# Substitutions in a nanobody against a DUF1499 protein

Target, a DUF1499 domain-containing protein from Sphingobacterium: MIKNHKPFRKAITITLSVIAILSLYELGRRNIGGFAGSYPFAETWTIHHPLEDVKLRLAKLHRISPNLFRDTASLQFTNAYSSDPSSQDRIDFYYADRDEYVQVIITSSWECDTCAEVALVSFTSRKNSTIRLMNRDFNWFANRREIQTFEDRILRHISED

Starting nanobody (VHH): QVQLVESGGGLVQAGGSLRLSCAASGFTGSIYAMAWYRQAPGKEREWVAAIQWGGGKTRYADSVKGRFTISRDNAKNTVYLQMNSLKPEDTAVYYCNVEVFDTPLDPDQYWGQGTQVTVSA

Modelled complex:
């Protein structure tokens, strides 16, 4: 009777199956770039403002809080072809509490003519020059925390209506 | 070393058609997008059309909408520009552009040498 206790063996099988599924998900998330393949491993948000408006909002943020940016003296955009949806601008922020540069890319959205896309790409430690890619180089809990941190520190200032 | 080779330019009468091709090679990463630009004499380079490589979404400058069609062949890493109902004001050197993630950190842009398109009245 104890040797053939089906509920106990079923519970073990279910538990092992869940662990296997979660492990496959985590391996996939960390080893395969985003589904569309557009920005390998970057975390992306759609901002419901045109790219030029997002740039103005970033300029305002830079003026009020220059220490959030890698370049505290000036904010430069290299978008020579502003109507081109493939044109991309790089912005580096700075997290002083971690002494890290935060690499972000902004572009016009392919899906929405009046939208911008923001891609959080990587973190570079100033102490040892170590680079960690968003989604790839963070465990699930740390990855979620980094997303929330970026939303709180940066995104809320450029996504407001 | 990334290379872009444009072809298909030439001389055509107004109302005619041309098809440009651009083949990209020498990269190790994935293509994000390819685009066509043009530069007429005495003018700044202007964007014409772009195609997102993954999803195939297309965008066109207002001056070419309905006349030009951008398309791609992912297997050949080649973008095409079908130009119909050509006008003398379409006369320019046409440049191919590709954005590639050679590393996951930095997207890089590369440019072709250009192909001349001349539309006679």
């Amino acid at each position: 009777m104890i040797k053939n206790h089906k509920p106990f063996r079923k519970a073990i099988t279910i538990t092992l199956s869940v662990i296997a599924i979660l492990s496959l998900y985590e391996l996939g998330r960390r080893n395969i770039g985003g589904f569309a393949g557009s920005y390998p491993f970057a975390e992306t948000w759609t901002i419901h403002h045109p790219l030029e408006d997002v740039k103005l909002r970033l300029a305002k943020l830079h003026r009020i809080s220059p220490n959030l940016f890698r370049d505290t003296a000036s904010l430069q955009f290299t978008n020579a072809y502003s109507s081109d949806p493939s044109s991309q601008d790089r912005i580096d922020f700075y997290y002083a509490d971690r002494d890290e540069y935060v690499q972000v890319i902004i572009t016009s959205s392919w899906e929405c003519d009046t939208c911008a896309e923001v891609a959080l790409v990587s973190f570079t430690s100033r102490k040892n020059s170590t680079i960690r890619l968003m989604n790839r180089d963070f465990n699930w809990f740390a990855n979620r925390r980094e997303i929330q941190t970026f939303e709180d520190r940066i995104l809320r200032h450029i996504s407001e209506d | 070393q990334v290379q872009l080779v444009e072809s298909g330019g030439g001389l055509v009468q107004a109302g005619g058609s041309l098809r440009l091709s651009c083949a990209a090679s020498g990269f190790t990463g994935s293509i994000y997008a390819m685009a066509w630009y043009r530069q007429a004499p005495g003018k700044e380079r202007e964007w014409v059309a772009a195609i997102q490589w993954g999803g195939g979404k297309t965008r066109y400058a207002d001056s070419v909408k309905g006349r030009f069609t951008i398309s791609r062949d992912n297997a050949k890493n080649t973008v095409y520009l079908q130009m119909n109902s050509l006008k003398p004001e379409d006369t320019a050197v046409y440049y191919c552009n590709v954005e590639v993630f050679d590393t996951p950190l930095d997207p890089d842009q590369y440019w072709g040498q250009g192909t001349q398109v001349t539309v006679s009245a």

The site consists mostly of loops. Target Trp110 lies against the binder's CDR1 and CDR2, and nearby target Glu111 and Asp113 form salt bridges with binder Lys57 and Arg59. The binder's framework meets target Tyr81, Asp84 and Pro85, while CDR3 reaches target Ser38 to Pro40, Gln88 and Leu133.

All structures and binding outcomes here are computed, and none has been measured. Numbering is sequential along each chain, with no antibody scheme. Each variant is compared with the working design, the best so far.

## Variant 1

R59N + F101L: probably a far worse binder, with no reliable complex predicted. Binder Arg59 normally pairs with target Asp113 and hydrogen-bonds to the backbone of target Ser109 and Trp110. Short, neutral asparagine likely cannot replace it, though losing the binder's Phe101 ring may also matter.

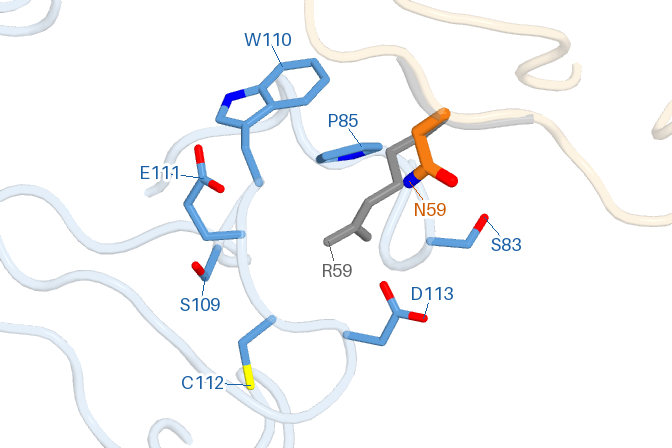
R59N overlaid on the earlier pose, with the old side chain gray, the new one orange, and target residues including Ser109, Trp110 and Asp113 blue. The close-ups each come from a single predicted structure, whose polar contacts are dashed; the text counts only contacts that most of the models share.

## Variant 2

G55K + P107L yields a tighter predicted binder. Binder Lys55 grazes target Phe35, and binder Leu107 keeps proline's contact with target Gln88 but not Ile105. Elsewhere, binder Lys65 gains a salt bridge to target Asp113, while binder Tyr32 stops packing against target Trp110. The added charge pair may help, but neither substitution can be credited alone. Both carry forward.

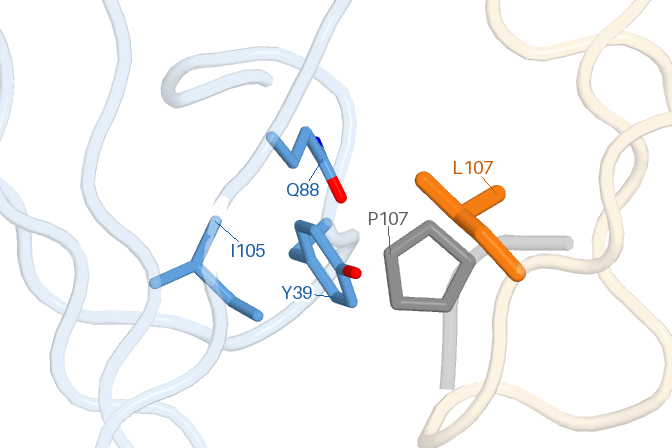
P107L beside target Tyr39, Gln88 and Ile105.

## Variant 3

Per the model, binding after I51L + Q52I moves sharply downward, leaving no dependable placement. Binder Ile51 only skims target Trp110, whereas binder Gln52 rests against it. A branched, nonpolar residue may fit poorly where the flexible amide sits.

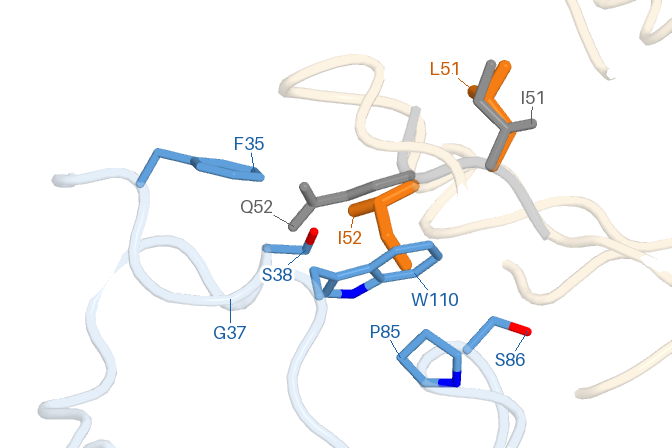
I51L + Q52I overlaid on the earlier pose, near target Phe35, Gly37 and Trp110.

## Variant 4

The binder with E99N + T103S is a stronger predicted hit. In the working design, binder Glu99 merely brushes target Ser86 and Ser87; asparagine hydrogen-bonds to the Ser86 backbone. Binder Tyr32 also gains a bond to target Pro85, and binder Arg45 and Trp47 engage target Tyr81.

Binder position 103 makes no lasting contact either way, so a neutral amide suiting the serine loop is the likelier, though unisolated, explanation. Both substitutions carry forward.

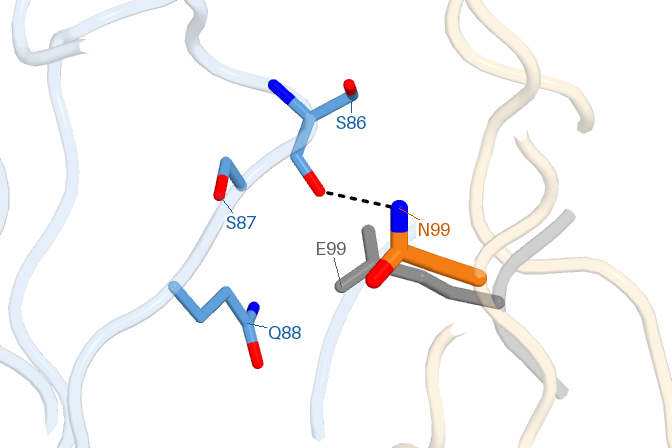
E99N beside target Ser86, Ser87 and Gln88.

## Variant 5

With Y32L + T58P in place, the target is predicted to be engaged less well. Binder Leu32 touches target Tyr39 but cannot make tyrosine's hydrogen bonds to target Pro85 and Trp110. Binder Pro58 has no stable contact, and its neighbour Arg59 loses packing against target Asp113. Either the changed CDR1 contacts or proline's constraint on CDR2 could be responsible.

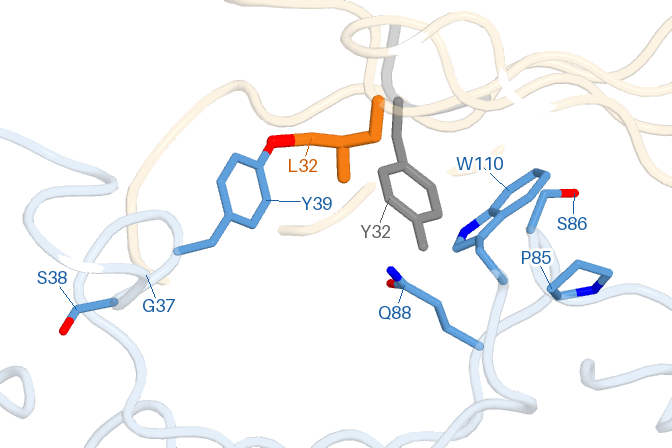
Y32L among target Tyr39, Pro85 and Trp110.

## Variant 6

I51F + L105F: probably a neutral change in predicted binding. Binder position 51 still only skims target Trp110. Binder Phe105, like leucine, lies against target Ile131 and Leu133 and bonds through its backbone to target Gln103. The larger rings seem to add little, and neither is kept.

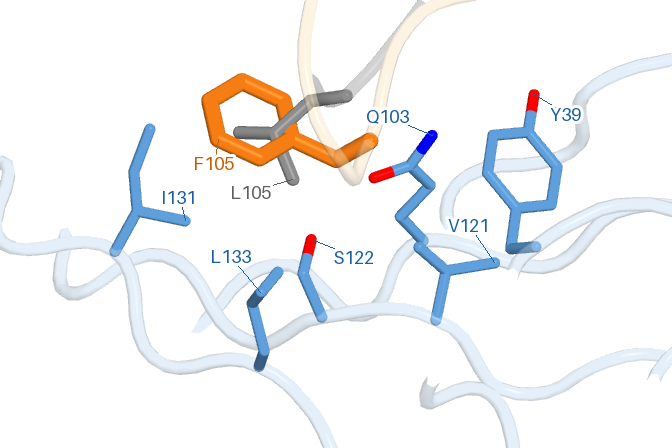
L105F beside target Gln103, Ile131 and Leu133.

## Variant 7

F101H + Q109E yields a binder predicted to match the working design, which stays. Binder His101 trades packing against target Tyr39 for a hydrogen bond to the target Ser38 backbone, plausibly an even exchange. Binder position 109 loses only a glancing contact with target Ser87.

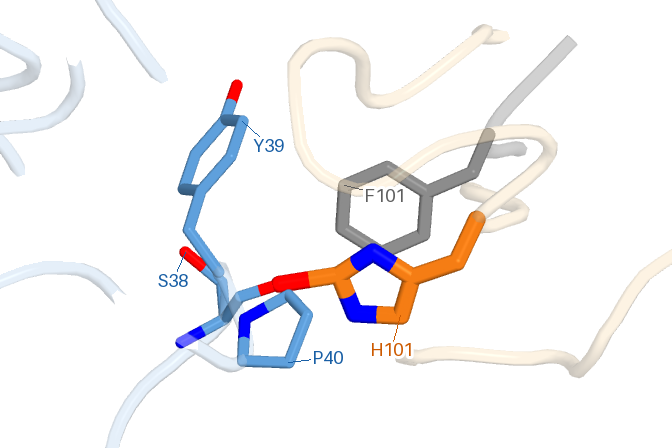
F101H beside target Ser38, Tyr39 and Pro40.

## Variant 8

Modelled binding after A35Q + Q52W falls steeply, and no trustworthy complex emerges. Binder Ala35 sits at the edge of target Asp84 and Ser86, and binder Gln52 against target Trp110. Both substitutions add bulk, so crowding at either position is plausible.

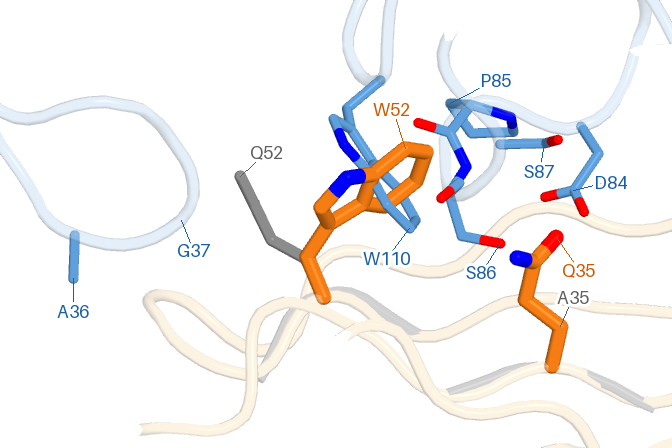
A35Q + Q52W overlaid on the earlier pose, near target Asp84, Ser86 and Trp110.

## Variant 9

The binder with A35G + T58E is a comparable predicted hit and is not adopted. Binder Ala35 gives up faint contact with target Asp84 and Ser86, as does binder Thr58 with target Trp110. Neither original side chain appears to contribute much.

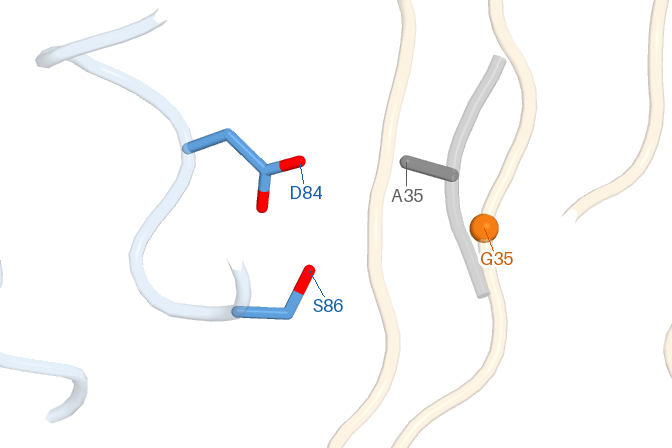
A35G beside target Asp84 and Ser86.

## Variant 10

With Y32G + K57W in place, the modelled target is engaged better. Binder Gly32 surrenders tyrosine's hydrogen bonds and just grazes target Gly37. Binder Trp57 loses lysine's salt bridge to target Glu111, but still lies against Glu111 and Trp110 and adds target Phe35. Binder Gln52 now also meets Phe35 and hydrogen-bonds to the backbone of target Ala36 and Gly37.

Aromatic packing and the new backbone bonds apparently outweigh the losses, although each substitution's share is unknown. Both carry forward.

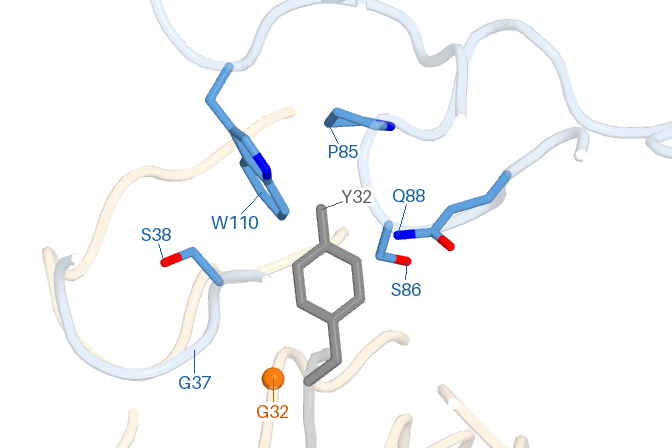
Y32G among target Gly37, Pro85, Ser86 and Trp110.

## Variant 11

Q52F + F101Y: probably a far worse binder, which the model cannot place reliably. Phenylalanine cannot reproduce the bonds from binder Gln52 to target Ala36 and Gly37. That seems a likelier cause than the hydroxyl added at binder position 101, though the two are not separated.

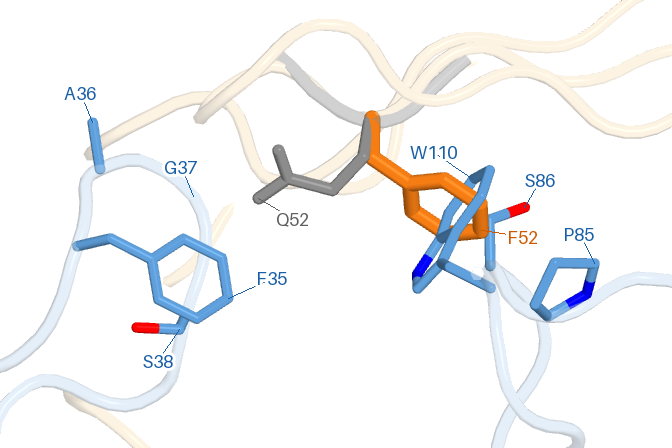
Q52F overlaid on the earlier pose, near target Phe35, Ala36, Gly37 and Trp110.

## Variant 12

A33L + R59H yields a much looser predicted binder with no settled orientation. Binder Ala33 already touches target Trp110, so leucine may crowd it. At binder position 59, histidine is shorter than arginine and mostly uncharged, likely a poor partner for target Asp113.

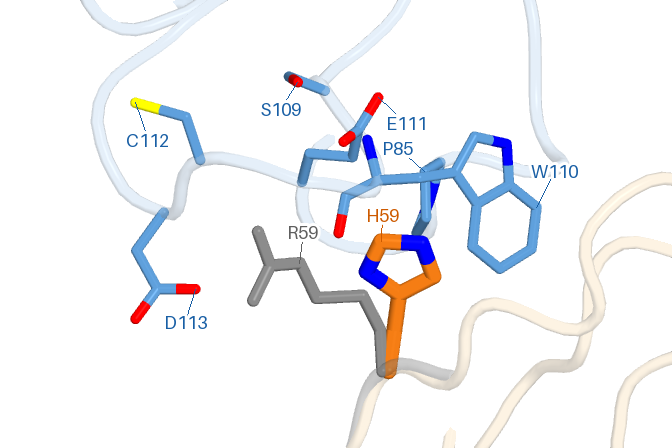
R59H overlaid on the earlier pose, near target Pro85, Trp110 and Asp113.

## Variant 13

Computed binding after R59S + F101M drops far below the working design, without a credible complex. Serine is probably too short to span target Pro85, Trp110 and Asp113 as binder Arg59 does. Methionine also removes the binder ring that covers target Gly37 to Tyr39.

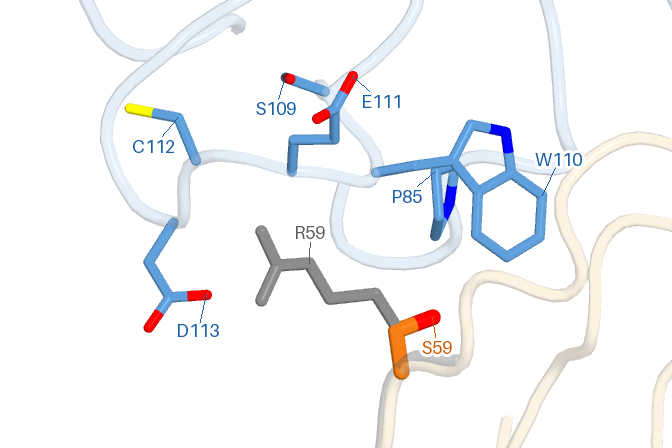
R59S overlaid on the earlier pose, near target Pro85, Trp110 and Asp113.

## Variant 14

The binder with A35S + R59T is a much weaker predicted hit, its placement uncertain. The change at binder position 35 is small and peripheral. Suspicion therefore falls on binder Thr59, which lacks the charge and reach to pair with target Asp113.

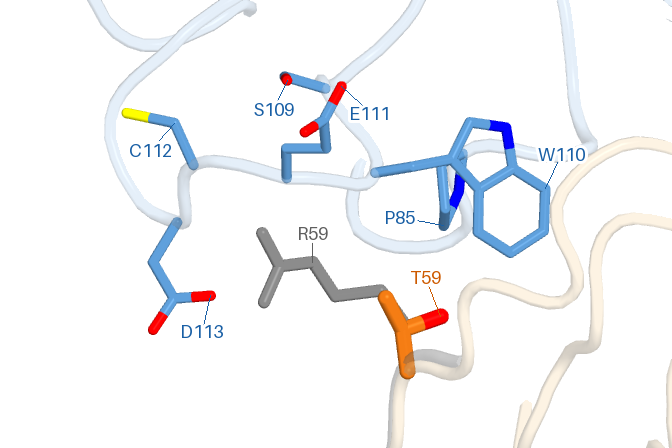
R59T overlaid on the earlier pose, near target Ser109, Trp110 and Asp113.

## Variant 15

With W57Y + R59V in place, predicted engagement is far worse, and no convincing arrangement appears. Tyrosine keeps binder position 57 aromatic, but valine's side chain offers none of binder Arg59's bonds to target Ser109, Trp110 and Asp113. The latter is probably the greater loss.

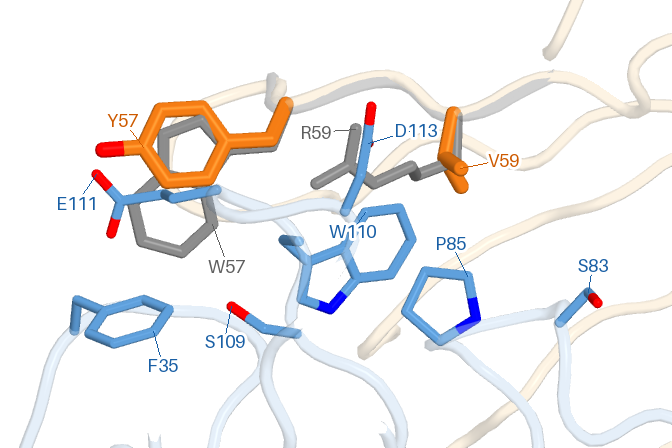
W57Y + R59V overlaid on the earlier pose, near target Phe35, Trp110 and Asp113.

## Variant 16

G32R + L105I: probably a neutral change, according to the model. Binder Arg32 hydrogen-bonds to the backbone of target Pro85 and Ser86, while binder Ile105 keeps leucine's contacts and adds target Val121. The contacts do not explain the lack of gain, and the working design stays.

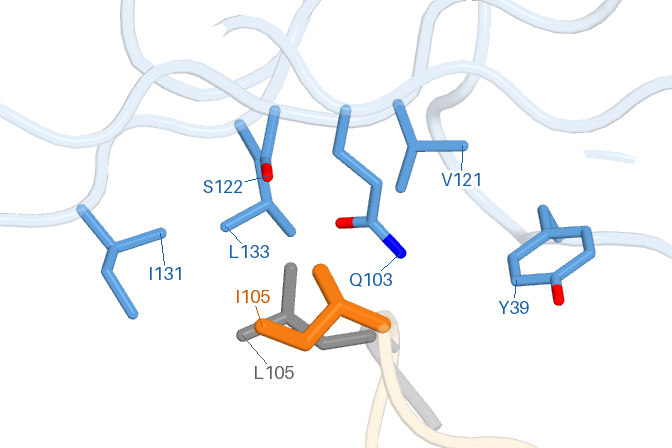
L105I beside target Gln103, Val121, Ile131 and Leu133.

## Variant 17

R59I + F101M yields a far looser binder in the prediction, with no reliable docking. Isoleucine puts pure hydrocarbon where binder Arg59 meets target Asp113 and the polar loop backbone. That mismatch is a likely cause, though binder Met101 may contribute.

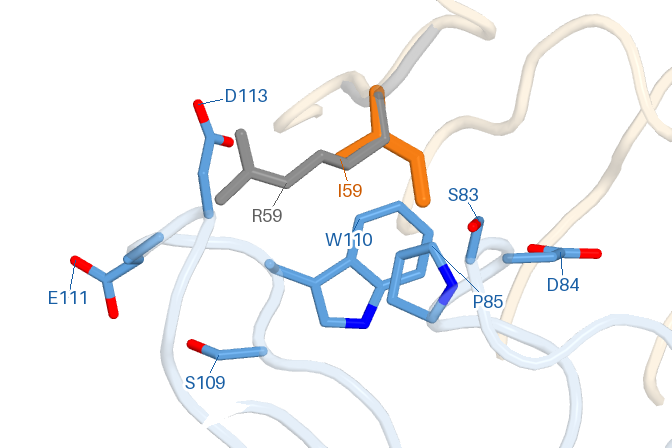
R59I overlaid on the earlier pose, near target Pro85, Trp110 and Asp113.

## Variant 18

Per the model, binding after F101M + L107G moves downward. Binder Met101 keeps target Ser38 but loses Gly37 and Tyr39. Binder Gly107 trades packing against target Gln88 for a backbone bond to target Tyr39, and binder Gln52 loses its hold on target Phe35, Ala36 and Gly37. Neither substitution is kept.

A complex is still predicted with Met101, suggesting that the larger losses in variants 13 and 17 owe more to replacing binder Arg59.

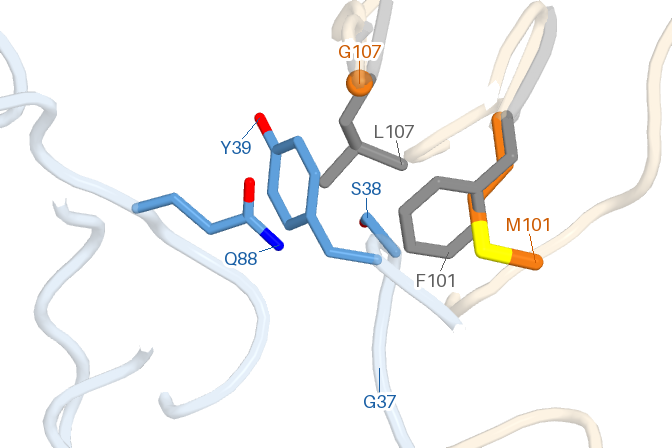
F101M + L107G beside target Gly37, Ser38, Tyr39 and Gln88.

## The final design

The best design overall is variant 10: QVQLVESGGGLVQAGGSLRLSCAASGFTGSIGAMAWYRQAPGKEREWVAAIQWGKGWTRYADSVKGRFTISRDNAKNTVYLQMNSLKPEDTAVYYCNVNVFDSPLDLDQYWGQGTQVTVSA

It carries Y32G + G55K + K57W + E99N + T103S + P107L. It is predicted to bind far better than the start, with a confidently modelled interface.

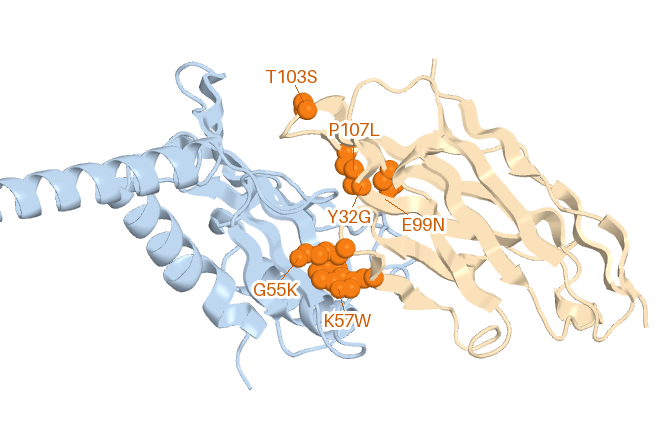
The final complex, with the target pale blue, the binder pale orange, and side chains that differ from the start as orange spheres.

## What this target wants

The predictions most consistently favor arginine at binder position 59, long and charged enough to reach target Asp113 and the nearby backbone. Around target Phe35 and Trp110, they favor the binder's small Ala33, aromatic Trp57 and Gln52, whose amide bonds to the backbone of target Ala36 and Gly37. Binder framework aromatics Tyr37 and Trp47, never varied, cover the target loop from Tyr81 to Pro85.

In the binder's CDR3, they favor Asn99 against target Ser86, phenylalanine or histidine at 101 against target Ser38, and Leu107 against target Gln88. Leucine, isoleucine or phenylalanine at binder position 105 suits the hydrophobic patch at target Ile131 and Leu133.

The predictions argue against shorter, uncharged replacements for binder Arg59, hydrophobic replacements for Gln52, and trimming positions 101 and 107 together. Bulk at binder positions 33 or 35 and proline at 58 are also suspect. Because all substitutions come in pairs, these preferences remain inferences, best supported at positions 52 and 59.